# Designing a minibinder against a YtkA-like domain

The target is a YtkA-like domain-containing protein from Gemmataceae.

Target sequence: MSRVLWSILSIAAIALTGCGSGPKLHPLSGKVLFNDAPVAPKDGEIAFVEFTADKGAGNTSAHLPRGTIGPDGTYTVSTNNQPGIEAGAWTVRVVYNKPDEAGLKKSAYAPPLSLIAAKYSDFGASGFKVTAGPDAPKAPDFKVSSK

Starting binder: MSQYERYKKVLEELKKAEGSDIEEMRKVFKEMVRQAAKMLLEDNLDADIRNIVGYDLQYNAGMSKVVDDLSDEQLKERYRDAIKFLEKFVEALQ

Computed backbone of the complex, before any changes:
């Protein structure tokens, strides 16, 4: 008698009922301000917010939810291409950059040029946190700058 | 068309033009990285897929801006790299 046989039966049972077993996701949206104006990405510019679990506050998610920032500075969060975010505490970073055109002629791996200070793009240094859940569908505005 | 089929089509168009003269390769490469950047921005893919080396939003958006300024030799190198990276990316989308 082996754990493989029981594990196989458990997997089969989960597969038969698995259509409703994914993590519960809650809506989250917000706005990002660059120098007190909504971020408005131009052609070739990339802007998004990204979330990592605040493990110190008990969030054990391994996902990195993200929201692409649109032309009005707003974003809506998704997780694994599904709308929403798991409940709990999250640390946030903001990415806002443009291509290094000269560098890309020299190397496919040339990093992009950040339009915002490096701290805002670092989870540990951004200072941005949010608690997600059914009662918190709107994040506070995230304010970033070049300095 | 599914996400898989859209990115697979980009890969197939790149491979199809790989034996063409250099200016046809440049034209196809520019259009394919432009389309890929648009799709990657809109698709908001899962983090494991986004983190696949060499084929991401930043690469495609950047390449779309510089392709006309690449030398023929740089273009050939970037073209081969894009096929290599996109093959891994498409497999991950299955």
């Amino acid at each position: 008698m082996s754990r493989v046989l029981w594990s196989i039966l458990s997997i089969a049972a989960i597969a038969l009922t698995g259509c409703g077993s994914g993590p519960k996701l809650h809506p989250l949206s917000g706005k990002v301000l660059f120098n007190d104006a909504p971020v408005a990405p131009k052609d070739g510019e990339i802007a998004f917010v990204e979330f990592t679990a605040d493990k110190g506050a008990g969030n054990t998610s391994a996902h990195l939810p993200r929201g692409t920032i649109g032309p009005d500075g707003t974003y809506t969060v998704s997780t694994n291409n599904q709308p929403g975010i798991e409940a709990g505490a999250w640390t946030v970073r903001v990415v806002y950059n443009k291509p290094d055109e000269a560098g890309l002629k020299k190397s496919a791996y040339a990093p992009p040029l950040s339009l915002i200070a490096a701290k805002y793009s670092d989870f540990g240094a951004s200072g941005f946190k949010v608690t997600a859940g059914p009662d918190a569908p709107k994040a506070p505005d995230f304010k970033v700058s070049s300095k | 068309m599914s996400q898989y089929e859209r990115y697979k089509k980009v890969l197939e168009e790149l491979k199809k033009a790989e034996g063409s003269d250099i200016e046809e390769m440049r034209k196809v490469f520019k259009e394919m990285v432009r389309q890929a950047a648009k799709m990657l921005l809109e698709d908001n893919l899962d983090a494991d897929i986004r983190n696949i080396v060499g084929y991401d939003l930043q690469y495609n958006a950047g390449m779309s801006k510089v392709v006309d300024d690449l030398s023929d030799e740089q273009l050939k190198e970037r073209y081969r790299d894009a096929i290599k990276f996109l093959e891994k990316f498409v497999e991950a989308l299955q």

None of these binders was made or tested; all structures and binding effects are predictions.

## Helix 3 and its neighbors

In the binder's helix 3, Gln58 packs against target Ile46 and Pro112 and hydrogen-bonds to target Asn97. What is the expected effect of Gln58→Tyr? It is expected to enhance binding greatly, and this mutant becomes the running best. Tyrosine lies against the same residues, its broad ring probably covering the largely nonpolar patch more fully.

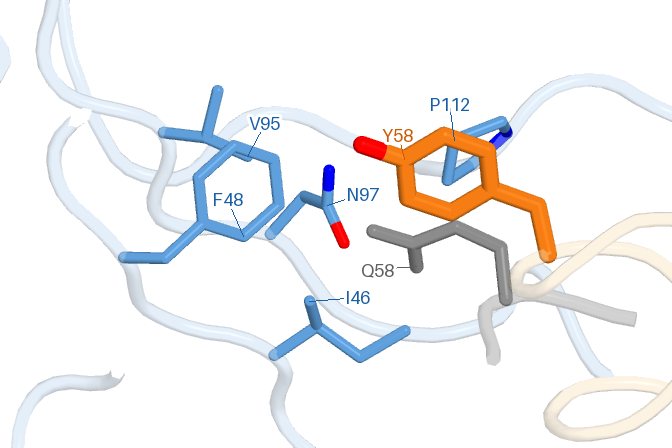
Gln58→Tyr, old side chain gray and new orange, with target Ile46, Phe48, Val95, Asn97 and Pro112 in blue. In every panel, a dashed line is a polar contact in that particular model; the description keeps to bonds found in a majority of the models.

Binder Leu41 touches target Thr68, Leu45 grazes target Asn81, Lys65 pairs with target Asp43, and Gln74 bonds to target Lys105's backbone. How would you classify Leu41→Met/Leu45→Phe/Lys65→Phe/Gln74→Leu? It is predicted to be strongly affinity-reducing and is discarded. Met41 adds contact with target Ile46, but the nonpolar Phe65 and Leu74 cannot keep the salt bridge and hydrogen bond, which may contribute.

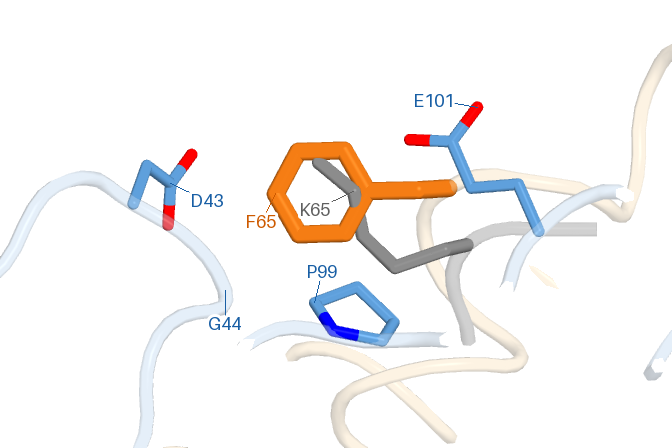
Lys65→Phe with target Asp43, Gly44, Pro99 and Glu101.

Binder Gln3 and Tyr59 brush target Asn81 and Ala108 respectively, Tyr55 has no stable partner, and Asp69 pairs with target Lys105. Would Gln3→Phe/Tyr55→Phe/Tyr59→Phe/Asp69→Glu favor binding? The prediction says yes, and all four are kept. The binder shifts, setting Phe55 against target Tyr109 and Phe59 against target Ala108, while Glu69 preserves the salt bridge. The added nonpolar packing may outweigh the salt bridges lost at binder Arg50 and Lys65.

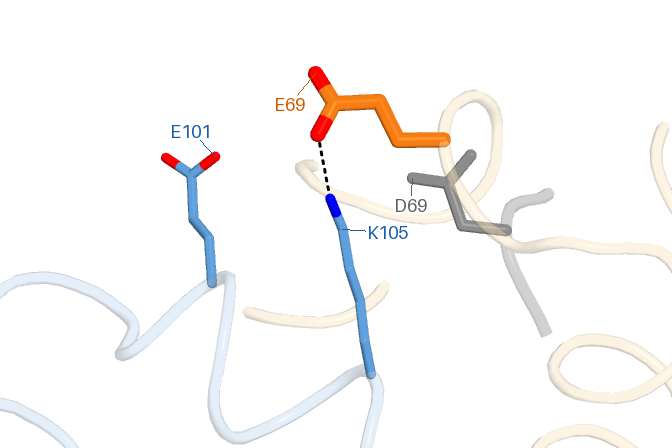
Asp69→Glu with target Glu101 and Lys105.

Binder Phe55 rests on target Tyr109, Tyr58 on target Ile46 and Pro112, Met63 on target Leu104, and Leu70 on target Lys105. Does Phe55→Trp/Tyr58→Ser/Met63→Leu/Leu70→Asn improve the fit? No, predicted binding worsens sharply, and the running best stands. No reliable complex emerges; serine may be too small to cover the tyrosine's patch.

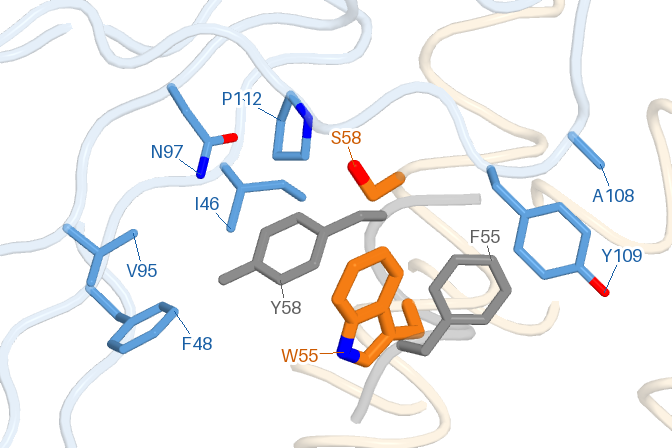
Tyr58→Ser and Phe55→Trp, overlaid on the earlier pose, with target Ile46, Phe48, Val95, Asn97, Ala108, Tyr109 and Pro112.

Near binder Tyr58 and Leu70, Ala61 touches target Gly44 and Ile46, and Gly62 skims target Pro99 and Leu104. Does Tyr58→Ser/Ala61→Thr/Gly62→Ile/Leu70→Ile hold the target more firmly? Far less firmly, the prediction says, so it is dropped. Its placement is uncertain. Besides removing the ring, it puts branched side chains where space may be tight.

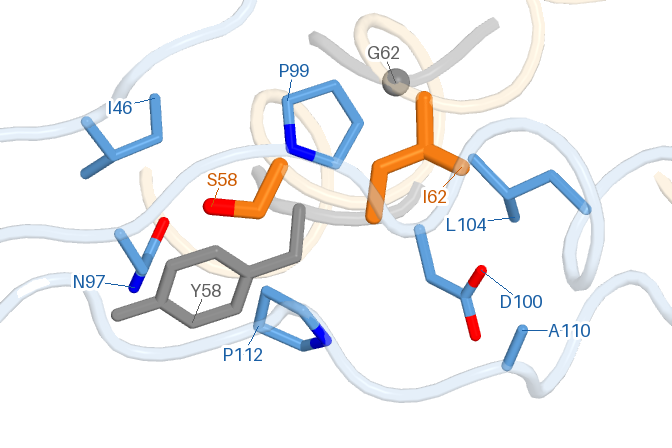
Tyr58→Ser and Gly62→Ile, overlaid on the earlier pose, with target Ile46, Asn97, Pro99, Asp100, Leu104, Ala110 and Pro112.

Binder Ile49 has no lasting contact, Tyr58 covers its patch, Gln74 touches target Lys105, and Asp81 touches target Ala108. Does Ile49→Leu/Tyr58→Gln/Gln74→Glu/Asp81→Glu hurt or help? It is predicted to hurt badly and is set aside. Gln58 still reaches target Ile46 and Pro112, and Glu81 bonds to target Ala108's backbone, but hydrogen bonds to target Thr68 vanish. Undoing the first replacement is a likely cause.

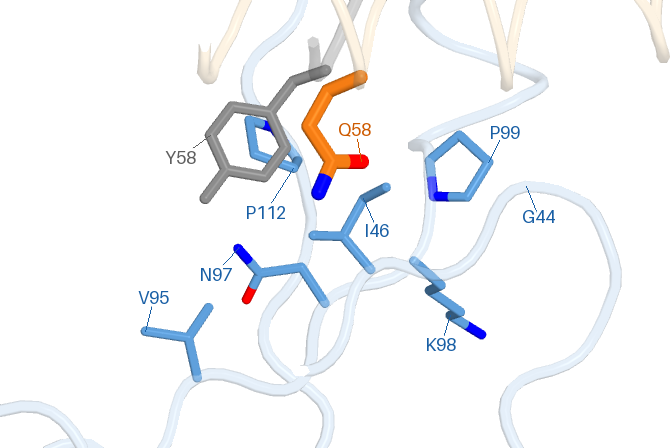
Tyr58→Gln with target Gly44, Ile46, Val95, Asn97, Lys98, Pro99 and Pro112.

## Around target Ile46 and the Glu101–Lys106 helix

Binder Leu41, Leu57 and Tyr58 all press on target Ile46, while Glu69 pairs with target Lys105. What should Leu41→Phe/Leu57→Ala/Tyr58→Leu/Glu69→Arg do? It is expected to diminish binding greatly, leaving the running best in place. There is no dependable pose to inspect, but packing around target Ile46 is probably disturbed, and arginine could repel the target's lysine.

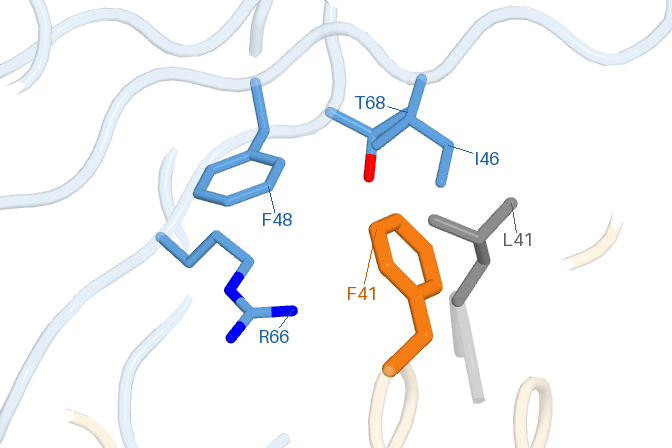
Leu41→Phe with target Ile46, Phe48, Arg66 and Thr68.

Binder Val66 touches target Glu101, whereas Val33, Val53 and Asp56 make no consistent contact. Is Val33→Thr/Val53→Gln/Asp56→Leu/Val66→Ile affinity-enhancing, reducing or neutral? It is predicted to be enhancing and becomes the running best. Ile66 now also reaches target Leu104 and Lys105, and Gln53 grazes target Arg66. Isoleucine's extra carbon plausibly fills space against the target helix, though its contribution is not isolated.

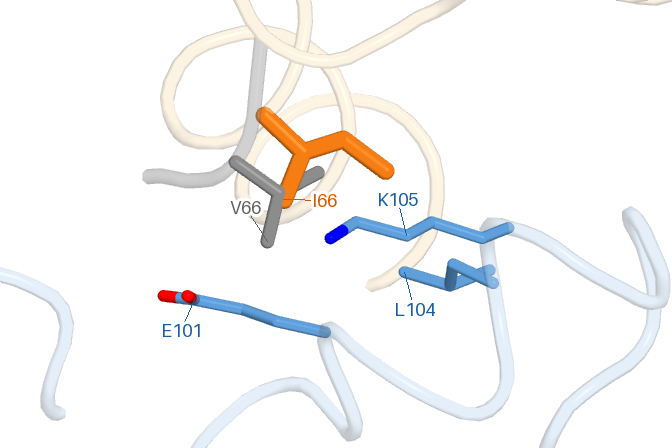
Val66→Ile with target Glu101, Leu104 and Lys105.

Binder Phe3 and, lightly, Glu42 touch target Asn81, and Phe59 meets target Ala108. Binder Arg78 hydrogen-bonds to the backbone of target Leu104 and Lys105. Is it true that Phe3→Trp/Glu42→Leu/Phe59→Met/Arg78→Gln would favor binding? No, it is predicted to disfavor binding heavily and is rejected. The binder finds no convincing position. Arginine suits the exposed carbonyls at a helix's end, and the shorter, neutral glutamine may be a poor substitute.

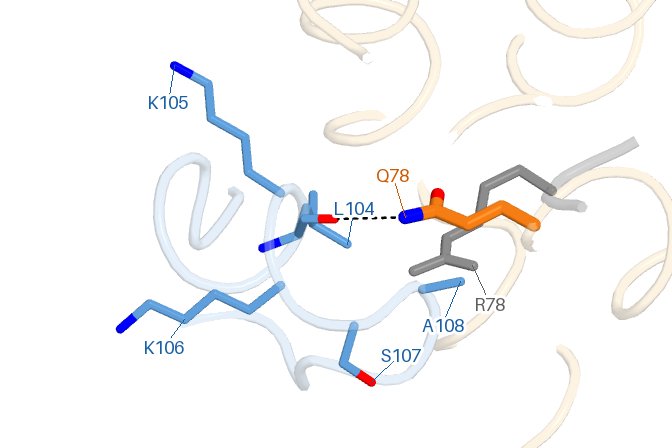
Arg78→Gln with target Leu104, Lys105, Lys106, Ser107 and Ala108.

In the running best, Asp46 bonds to target Asn80, Tyr58 to target Asn97, and Met63 and Ile66 lean on target Leu104. Does Asp46→Glu/Tyr58→Phe/Met63→Tyr/Ile66→Val improve complementarity? No, computed binding is much worse, and nothing is kept. The binder moves: Phe58 lands on target Ala108 and Tyr109, and Tyr63 on target Gly44, Pro99 and Glu101. Losing the hydroxyl at 58, or adding bulk at 63, could explain the move.

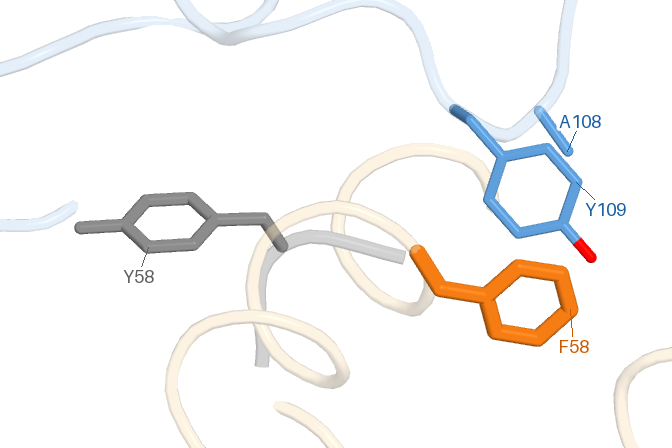
Tyr58→Phe, the old binder overlaid on the new pose, with target Ala108 and Tyr109.

Binder Arg50 pairs with target Glu50, Tyr58 sits by target Asn97, Ile66 meets the target helix, and Leu70 brushes target Lys105. Would Arg50→Met/Tyr58→Leu/Ile66→Lys/Leu70→Glu grip more firmly? It is predicted to grip much less firmly and goes no further. No trustworthy arrangement is found, perhaps because it gives up both ring and salt bridge while bringing positive charge near target Lys105.

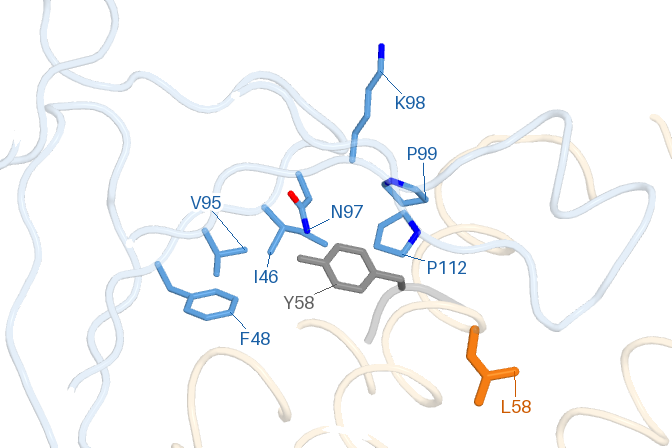
Tyr58→Leu, overlaid on the earlier pose, with target Ile46, Phe48, Val95, Asn97, Lys98, Pro99 and Pro112.

## Helix 4, the loops and the strand contacts

Phe89, in binder helix 4, makes no steady contact with the target. Does Phe89→Leu hurt or help? Neither: predicted binding is about the same, and the running best stays. Leucine also lacks a target partner, which probably explains the tolerance.

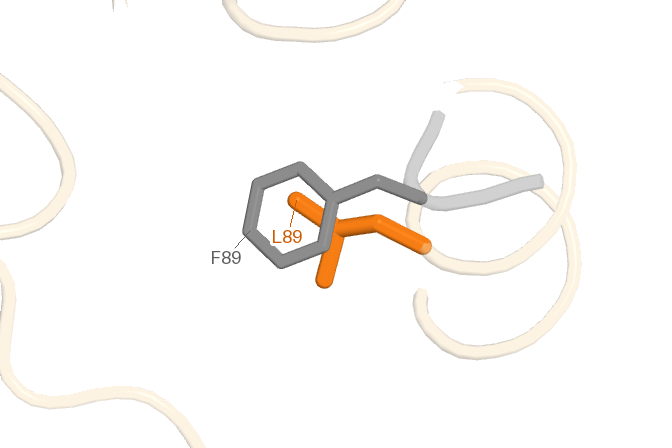
Phe89→Leu, with no target residue near enough to draw.

Binder Asp46 and Tyr58 hydrogen-bond to target Asn80 and Asn97 respectively, Lys65 pairs with target Asp43, and Leu70 skims target Lys105. What would you expect of Asp46→Ser/Tyr58→Ala/Lys65→Tyr/Leu70→Tyr? Binding is expected to diminish greatly, so the mutant is discarded. Its docking is unresolved, but alanine would presumably leave the Ile46 patch on the target uncovered.

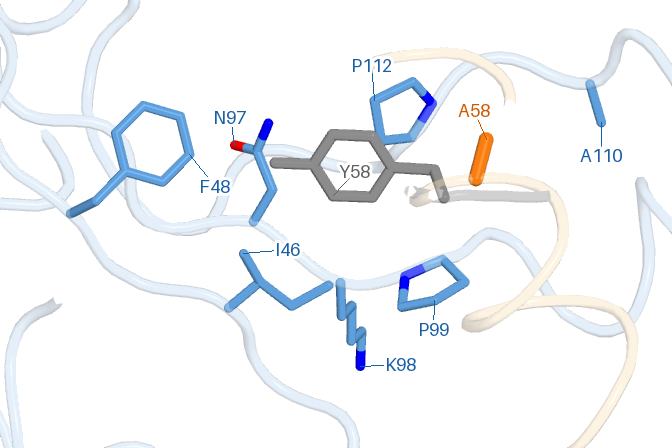
Tyr58→Ala, overlaid on the earlier pose, with target Ile46, Phe48, Asn97, Lys98, Pro99, Ala110 and Pro112.

Binder Glu42 only grazes target Asn81, and Met32, Asn51 and Phe89 have no regular target partners. How does Met32→Gln/Glu42→Asn/Asn51→Asp/Phe89→Leu classify? It is predicted to be affinity-enhancing, and all four carry forward. Asn42 hydrogen-bonds to target Thr68, and binder Asn44 gains a bond to target Asn81's backbone. These bonds may explain the gain, since the other new residues make no steady target contact and Phe89→Leu alone was about neutral.

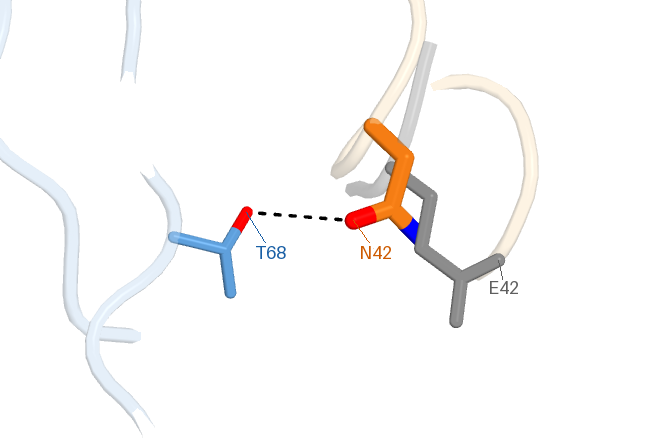
Glu42→Asn with target Thr68.

Binder Ala47 rests on target Leu64, Leu57 on target Ile46, Ala61 lightly on target Ile46 and Pro99, and Lys65 pairs with target Asp43. Would Ala47→Gly/Leu57→Ala/Ala61→Val/Lys65→Gly favor binding? No, it is predicted to disfavor binding strongly and is not kept. Val61 packs more fully, but the shortened side chains lose most of their contacts, and backbone bonds to target Arg66 disappear. Glycine at 65 may also loosen helix 3.

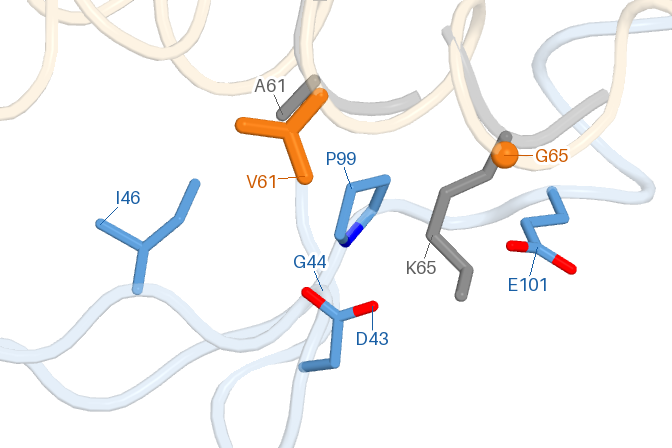
Ala61→Val and Lys65→Gly with target Asp43, Gly44, Ile46, Pro99 and Glu101.

## What the target wants

The best design is the Met32→Gln/Glu42→Asn/Asn51→Asp/Phe89→Leu mutant, with a confidently modelled interface and far better predicted binding than the start.

Its sequence: MSFYERYKKVLEELKKAEGSDIEEMRKVFKEQTRQAAKMLLNDNLDADIRDIQGFLLYFNAGMSKIVDELSDEQLKERYRDAIKFLEKLVEALQ

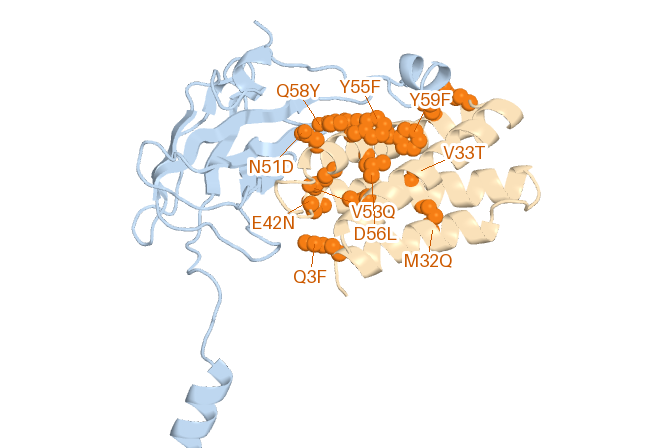
The final complex, target pale blue and binder pale orange, with side chains that differ from the start as orange spheres.

Above all, the predictions favor tyrosine at binder position 58, covering target Ile46 and Pro112 and bonding to target Asn97. It is the only gain traced to a single replacement, and every mutant that removed it fared far worse, though always with other changes.

On evidence from grouped replacements, they also favor nonpolar binder side chains nearby: Leu57 on target Ile46, Phe55 and Phe59 on target Tyr109 and Ala108, and Met63 and Ile66 against the target helix. The edges appear to need polar partners: binder Arg78 for that helix's backbone, an acid at 69 for target Lys105, Arg50 for target Glu50, Lys65 for target Asp43, Asn42 for target Thr68, and Asn44 for the target's Ser78–Asn81 loop.

The predictions counsel against trimming these packing side chains, enlarging binder positions 61 and 62, or trading salt bridges and hydrogen bonds for nonpolar bulk.